Substitutions in a nanobody directed at a Sigma-E family factor

The target was an RNA polymerase sigma-70 factor of the Sigma-E family, with the sequence: MRGGDREAEFREYVLADRSRLMRTAMLLTAGDVHTAEDLVQTACTRVYVHWHRIRHEGAGPYAHRILVNAFLDERRRAGRHPEVVTAETFEPRLSDEADPADLLTVRRALLDLAPRQRAVLVLRYFQDLDVATCARILDCTEGTVKSQTAKALRRLKDLMGDDTAGDRARDTATDPATGSS

The starting binder was a nanobody (VHH), with the sequence: QVQLVETGGGLVQTGGSLRLSCKASGRINSNFALGWFRQAPGKERDFVAKINWWISYTTYADSVKGRFTISRDNASNMVYLLMNNLKPEDTAVYYCAAVNLESGYGFSEKEIDYWGQGTQVTVSS

Co-folded model of the target and the binder:
């Protein structure tokens, strides 16, 4: 019966965490649902195999580390074959109020980031994982996570052709009205 | 620098709806994420929903998916939380929150730069 106890505990973990893992994988793969599902399967399989150790050390961060490493390994292997733009799947939105064009632009920008830059941005900016958790996932210091996050965000905004610099720099004192009135 | 003011809280029956509003003013720009946390009596402050300002990317706590919708109006610097099918467990003080993402900080409770004063939502049986 020890196998039954292990499977029940593992199943509870998967039910609790699978949606977050899948969301991470969808962002890493920029919407390639089939590759994202394969990455999640790989992570879940590794969690299962090592459950006796991981259940005591934090299965969530371990699963995300495996997911990220599997993604980076796949990109390294596929680097001899360019990453094909997959057109179809963004994370579903529950509301019509979001602009689908923004999601398409984010997907294209993520595809243009180097795989490690993409991973940092996804974990911190899109998944809102805290600095300590990301440091464990990425095997680096918290200071490195903060600096890499800021750098990756700036790179993403540059790739998207962001005009928002005008919004922040909009200083009304220096923009006189020149109308005829 | 940034001020956040919530409105729209109140008393509502189970199954009802409310719309919370957050007016953001001061030096806010497209580098911010804004959203909502809530704190039920005797509990920690929990994430509810977030919207990134310049790309409209939204995330939700699993407990509110399909019932709550976050949105924004950039012209008025407003963020909204439409809460449908409210349940007694949604009773809490709801806080608008903002973080400047350019600093390398994220939208987690201990990294939030700015908090609103909170608005009470009470869901009765």
């Amino acid at each position: 019966m020890r196998g039954g106890d292990r499977e029940a505990e593992f199943r509870e973990y998967v039910l609790a965490d699978r949606s977050r893992l899948m969301r991470t994988a969808m962002l890493l793969t920029a919407g390639d649902v089939h590759t994202a599902e394969d990455l999640v399967q790989t992570a879940c399989t590794r969690v299962y195999v090592h459950w006796h150790r991981i259940r005591h050390e934090g299965a969530g961060p371990y699963a995300h580390r495996i997911l990220v490493n599997a993604f980076l390994d796949e990109r390294r292997r596929a680097g001899r074959h360019p990453e094909v733009v997959t057109a179809e799947t963004f994370e579903p939105r529950l509301s019509d109020e979001a602009d689908p064009a923004d999601l398409l632009t984010v997907r294209r920008a993520l595809l243009d980031l180097a795989p490690r830059q993409r991973a940092v941005l996804v974990l911190r900016y899109f998944q809102d994982l805290d600095v300590a958790t990301c440091a464990r996932i990425l095997d680096c210091t918290e200071g490195t996570v903060k600096s890499q996050t800021a750098k990756a965000l700036r790179r993403l905004k540059d790739l998207m052709g962001d005009d928002t610099a005008g919004d922040r720099a909009r200083d009304t004192a220096t923009d006189p009205a020149t109308g005829s009135s | 620098q940034v001020q956040l003011v919530e409105t729209g809280g109140g008393l509502v029956q189970t199954g009802g709806s409310l719309r919370l509003s957050c007016k953001a003013s001061g030096r806010i720009n497209s580098n911010f994420a804004l959203g909502w946390f809530r704190q039920a009596p005797g509990k920690e402050r929990d994430f509810v929903a977030k919207i990134n300002w310049w790309i409209s990317y939204t995330t939700y706590a699993d407990s509110v998916k399909g019932r709550f919708t976050i949105s924004r109006d950039n012209a008025s610097n407003m963020v909204y939380l439409l809460m449908n099918n409210l349940k007694p467990e949604d009773t809490a003080v709801y806080y608008c929150a903002a973080v400047n993402l350019e600093s390398g900080y994220g939208f987690s409770e201990k990294e939030i730069d700015y908090w609103g004063q909170g608005t009470q939502v009470t869901v009765s049986s």

The site centered on target residues 124–131, where Arg124, the aromatic pair Tyr125 and Phe126, and the acidic Asp128 and Asp130 lay close together. A neighboring target helix contributed Leu156, Lys157 and Met160. The nanobody began with CDR1 and CDR2 against this helix, CDR2 over the aromatic pair, and CDR3 beside Arg124 and Asp128. Numbering is sequential along each chain and follows no antibody scheme.

All structures and effects on binding were computed, not measured, and may be mistaken. Each candidate was compared with its parent sequence, the best design up to that point.

(1) The candidate with I55L and E111Y ranked far worse than the starting sequence. In the parent, Ile55 of CDR2 lay against target Tyr125, Phe126 and Met160, while Glu111 of CDR3 formed a salt bridge with target Arg124 and a hydrogen bond to the Val131 backbone. The candidate could not be placed reliably, so either the altered branching or the lost charge may have been responsible.

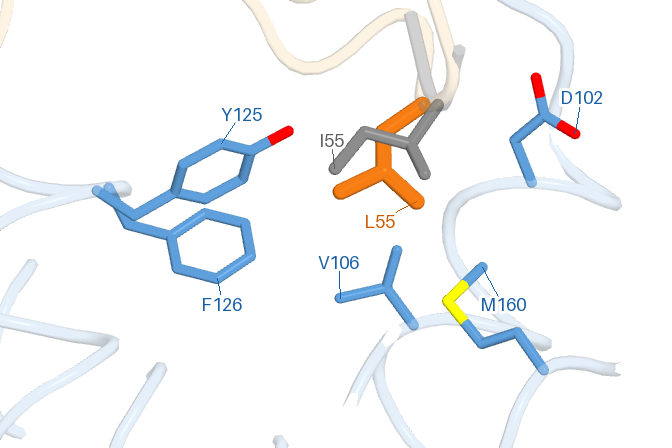
I55L is overlaid on the parent's pose near target Tyr125, Phe126 and Met160, with the old side chain gray, the new one orange and target residues blue. The close-ups each come from a single predicted structure, whose polar contacts are dashed; only those that persist from model to model count as bonds in the text.

(2) G104L gave a much poorer predicted binder. The backbone of Gly104 in CDR3 had hydrogen-bonded to target Arg124, and with leucine no dependable binding orientation emerged. Glycine has no side chain, and the loop may have lacked room for a large one.

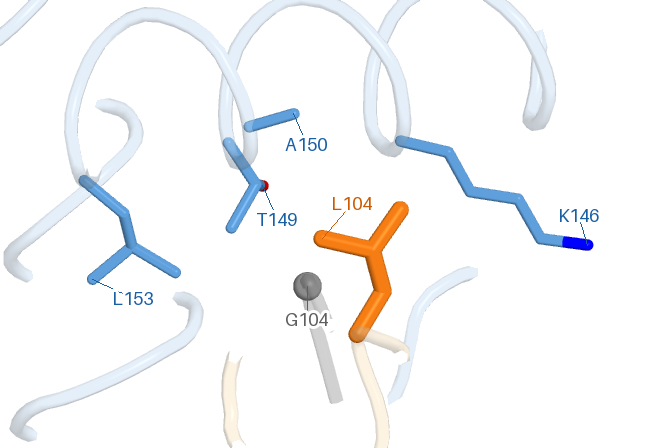
G104L is shown with target Lys146, Thr149, Ala150 and Leu153.

(3) Together, W54F and E111Q were predicted to improve binding, and both entered the parent sequence. In CDR2, Trp54 had rested on target Tyr125, Leu156 and Lys157; the smaller Phe54 exchanged Tyr125 for Met160, perhaps fitting the helix more closely. Binder Gln111 gave up the bonds to target Arg124 and Val131 and hydrogen-bonded to Asp130, which a glutamate would tend to repel. The nanobody shifted, and its Ser30 gained a hydrogen bond to target Lys157. Neither substitution was tested alone.

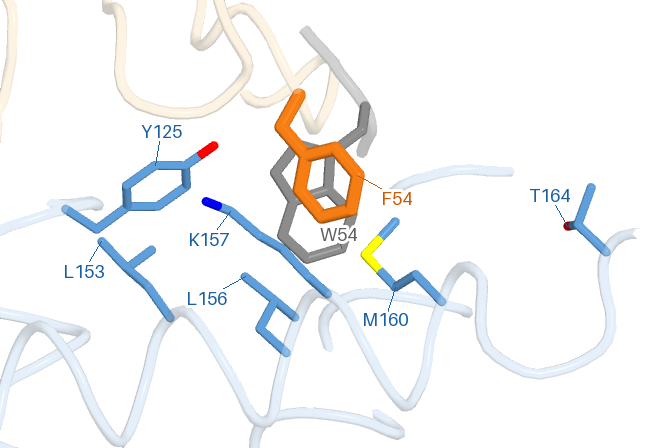
W54F is shown among target Tyr125, Leu156, Lys157 and Met160.

(4) With A33S, the design ranked higher and became the parent sequence. Ala33 in CDR1 had made no consistent contact, whereas serine just reached target Asp128. The pose adjusted, bringing binder Leu101 against target Arg124. A small hydroxyl plausibly suited the nearby carboxylate, although so light a contact left the cause uncertain.

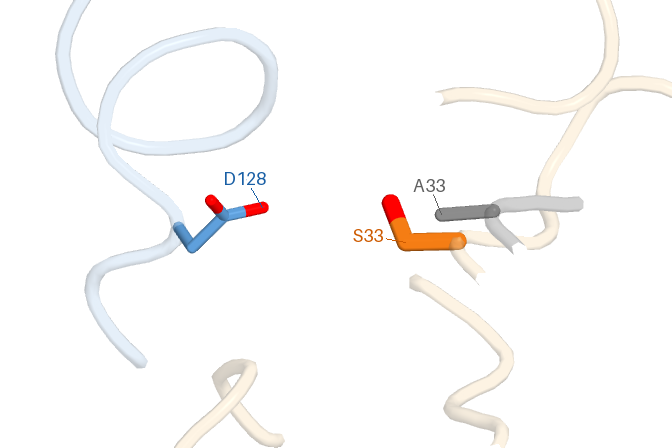
A33S is shown beside target Asp128.

(5) N29D combined with Y105K left the ranking essentially unchanged, and the parent was retained. Binder position 29 had no lasting contact as either residue. Position 105 bonded to target Arg124 through its backbone, which lysine supplied as tyrosine had, despite a shift in pose.

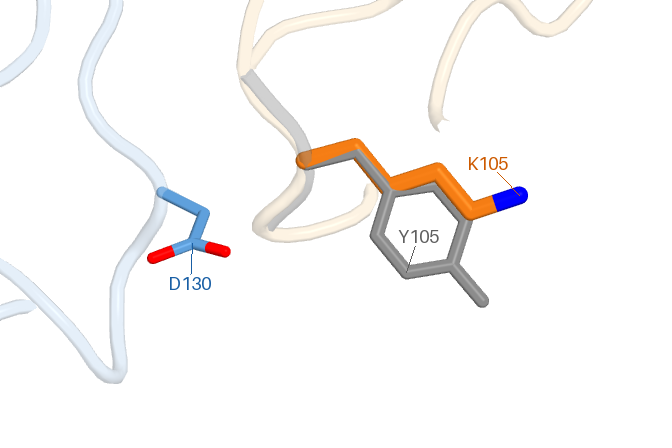
Y105K is shown near target Asp130.

(6) T59V and G106L were predicted to impair binding severely and were dropped. Binder Thr59 had only grazed target Phe126, and binder Gly106 had skimmed target Asp128, Leu129 and Asp130. No trustworthy complex was obtained. Leucine may have crowded this acidic loop, but its effect could not be separated from that of valine.

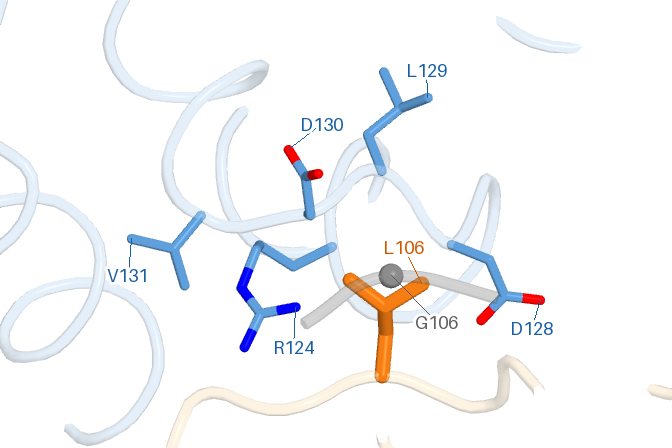
G106L is shown with target Arg124 and the loop from Asp128 to Val131.

(7) The candidate carrying S30M and G104P ranked lower and was set aside. Binder Met30 lay against target Leu156 and Lys157 and made a backbone hydrogen bond to Tyr125, but binder positions 30 and 31 both lost their hydrogen bonds to Lys157. Pro104 preserved the main-chain bond that the parent's Gly104 now made with target Val131. New backbone bonds elsewhere in the shifted complex apparently did not offset the changes in CDR1 or a stiffer CDR3.

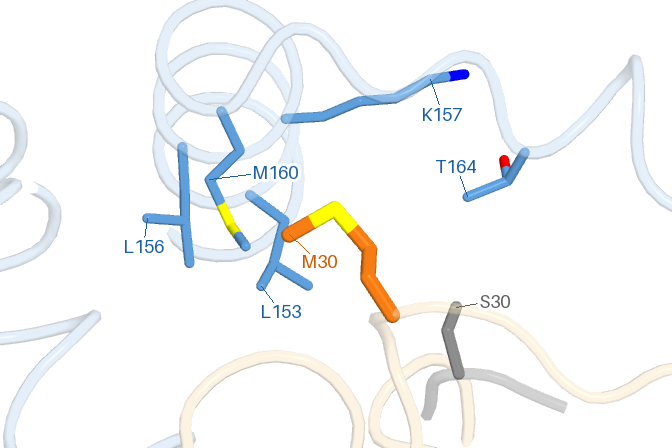
S30M is shown with target Leu153, Leu156, Lys157 and Met160.

(8) Introducing S56Q and F107N produced a far poorer predicted binder. The parent's Ser56 had made only glancing contact with target Ala98 and Asp102, while its Phe107 lay against target Asp128 and paired with it backbone to backbone. The candidate's placement was uncertain, leaving both the missing ring and the longer side chain at 56 as possible causes.

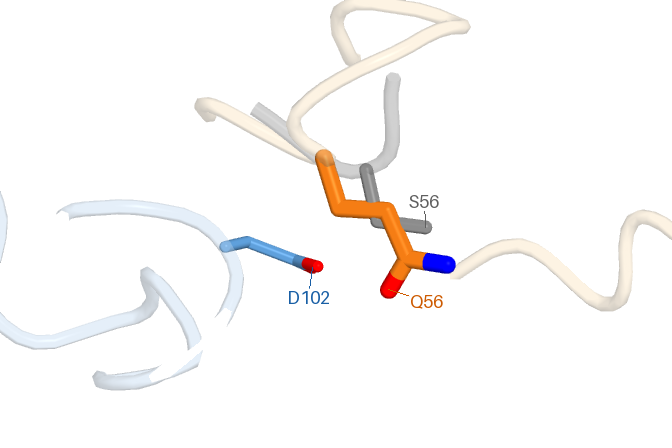
S56Q is shown next to target Asp102.

(9) L101M with G104Q ranked far lower than the parent. Binder Leu101 had leaned on target Arg124 and Tyr125, with a backbone hydrogen bond to the former, and binder Gly104 had paired with target Val131. Both substitutions thus fell where CDR3 met the target closely, but without a credible pose neither could be singled out.

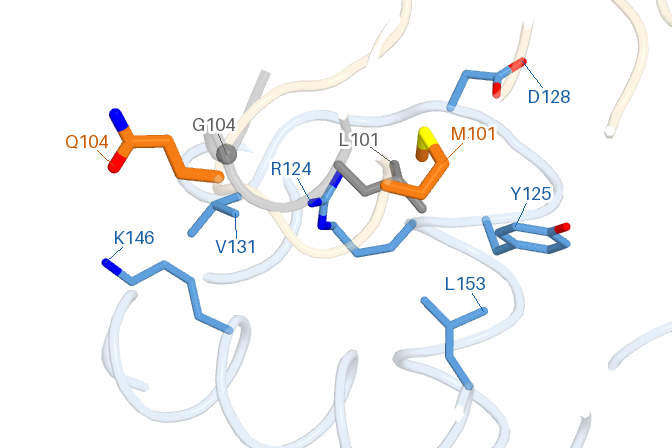
L101M and G104Q are shown with target Arg124, Tyr125, Asp128 and Val131.

(10) On its own, G104Y was predicted to impair binding greatly. The parent's main-chain bond to target Val131 could not be assessed in the candidate, which had no reliable orientation. As with leucine, a bulky side chain probably obstructed a close approach that glycine and the compact proline had allowed.

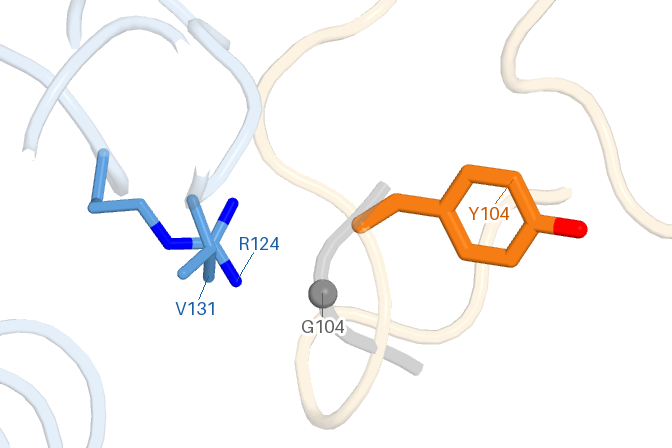
G104Y is overlaid on the parent's pose beside target Arg124 and Val131.

(11) E102R and Y105K yielded a better predicted binder, which became the parent sequence. Binder Glu102 had made no persistent contact, whereas Arg102 brushed target Arg124, Tyr125, Asp175 and Pro176. Lys105 kept the binder's backbone bond to Arg124. As the pose moved, binder Asn31 switched its hydrogen bond from target Lys157 to Tyr125, and binder Lys50 gained one to the target Gln127 backbone. A more positive CDR3 may have complemented the nearby aspartates. Y105K had brought no gain in candidate 5, but E102R was not tested alone.

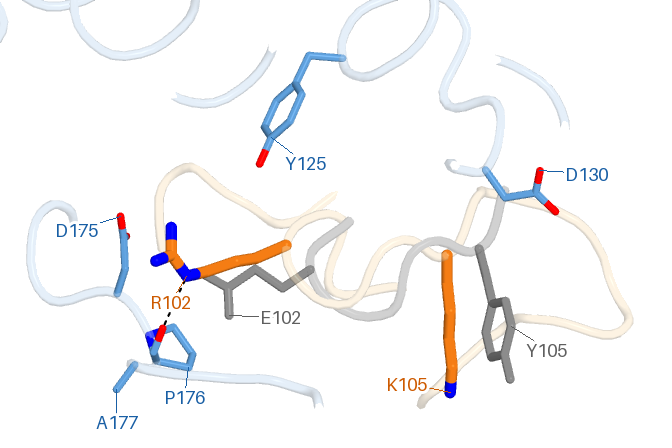
E102R and Y105K are shown with target Tyr125, Asp130, Asp175 and Pro176.

(12) The pair S30M and N31L ranked far worse and was not kept. Hydrogen bonds from binder Ser30 to target Lys157 and from binder Asn31 to target Tyr125 gave way to a Met30 backbone bond with Tyr125 and a Leu31 contact with target Leu153. Binder Lys50 also lost its bond to Gln127 in the altered pose. Together with candidate 7, this suggested that polar side chains suited this part of CDR1 better than hydrophobic ones.

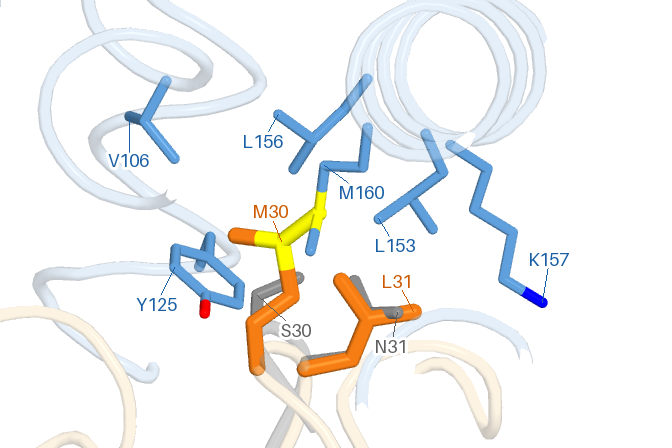
S30M and N31L are shown near target Tyr125, Leu153 and Lys157, with the parent overlaid on the candidate's pose.

(13) With N29D and N52K, the candidate ranked better and replaced the parent sequence. Binder Asp29 still made no regular contact. In CDR2, Lys52 kept the hydrogen bond of Asn52 to the target Tyr125 backbone, lay against that residue, and added a salt bridge to target Asp128. The accompanying shift brought binder Phe54 against target Asp162 and cost binder Asn31 its bond to Tyr125. The salt bridge offered a plausible explanation, although N52K was not tested separately.

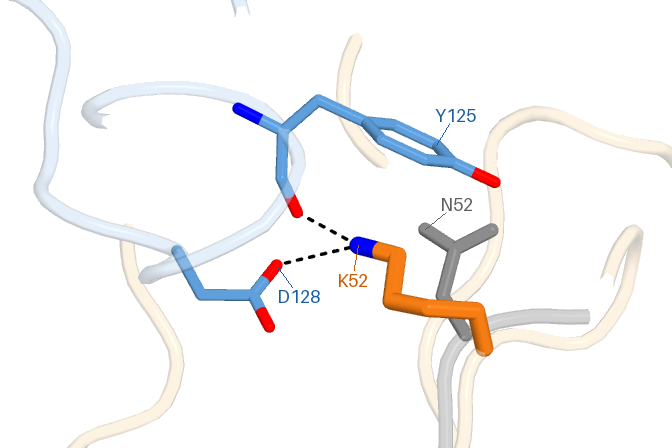
N52K is shown with target Tyr125 and Asp128.

(14) Combining K52R with G104L gave a much poorer predicted binder. The parent's Lys52 had engaged target Tyr125 and Asp128, and its Gly104 had bonded to Val131; the candidate gave no convincing complex. Because G104L alone had been similarly damaging, the result said little about arginine at 52.

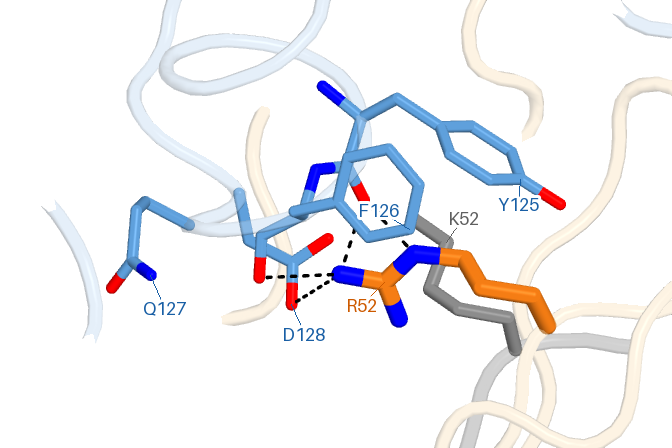
K52R is shown with target Tyr125, Phe126, Gln127 and Asp128.

(15) Y57Q was predicted to impair binding, and the parent stood. Tyr57 in CDR2 had spanned target Leu27, Ser95 and Phe126. Glutamine stayed against Phe126 and hydrogen-bonded to its backbone, but lost the other contacts as the pose changed. The broad ring was probably worth more here than the added hydrogen bond.

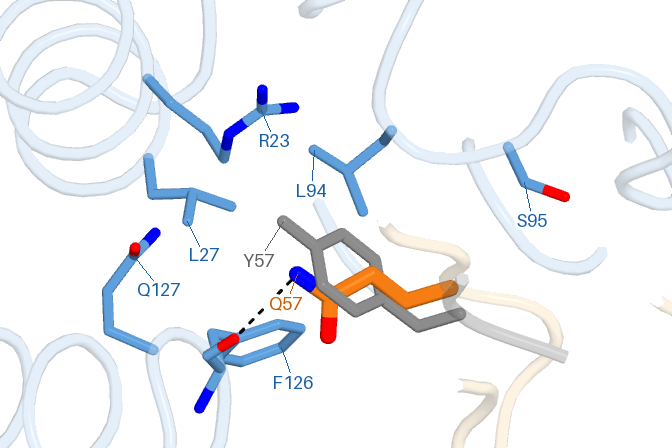
Y57Q is shown among target Arg23, Leu27, Ser95 and Phe126.

The best design was candidate 13, which carried N29D, A33S, N52K, W54F, E102R, Y105K and E111Q. It ranked far better than the start, and its interface was predicted with confidence. Its sequence was: QVQLVETGGGLVQTGGSLRLSCKASGRIDSNFSLGWFRQAPGKERDFVAKIKWFISYTTYADSVKGRFTISRDNASNMVYLLMNNLKPEDTAVYYCAAVNLRSGKGFSEKQIDYWGQGTQVTVSS

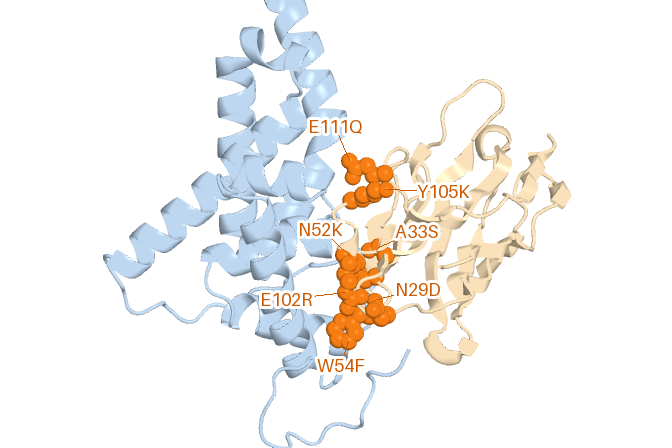
The final complex is shown with the target pale blue, the binder pale orange and the side chains that differ from the start as orange spheres.

Overall, the predictions favored positive and polar binder side chains around the target's acidic loop: Lys50 and Lys52 in salt bridges with Asp128, Ser33 hydrogen-bonded to the same residue, and Gln111 to Asp130. They also favored a hydrophobic CDR2 face, with Phe54 on target Leu156, Lys157 and Met160, Ile55 on target Phe126 and Met160, and an aromatic Tyr57 across target Leu27 and Phe126. CDR3 engaged largely through its backbone, at Leu101, Gly104, Lys105 and Phe107, which bonded to target Arg124, Asp128 and Val131. The clearest changes to avoid were a bulky side chain at binder position 104 and loss of the ring at 57. On weaker evidence from paired substitutions, the predictions also favored keeping binder positions 30 and 31 polar, 102 basic, 106 small and 107 aromatic.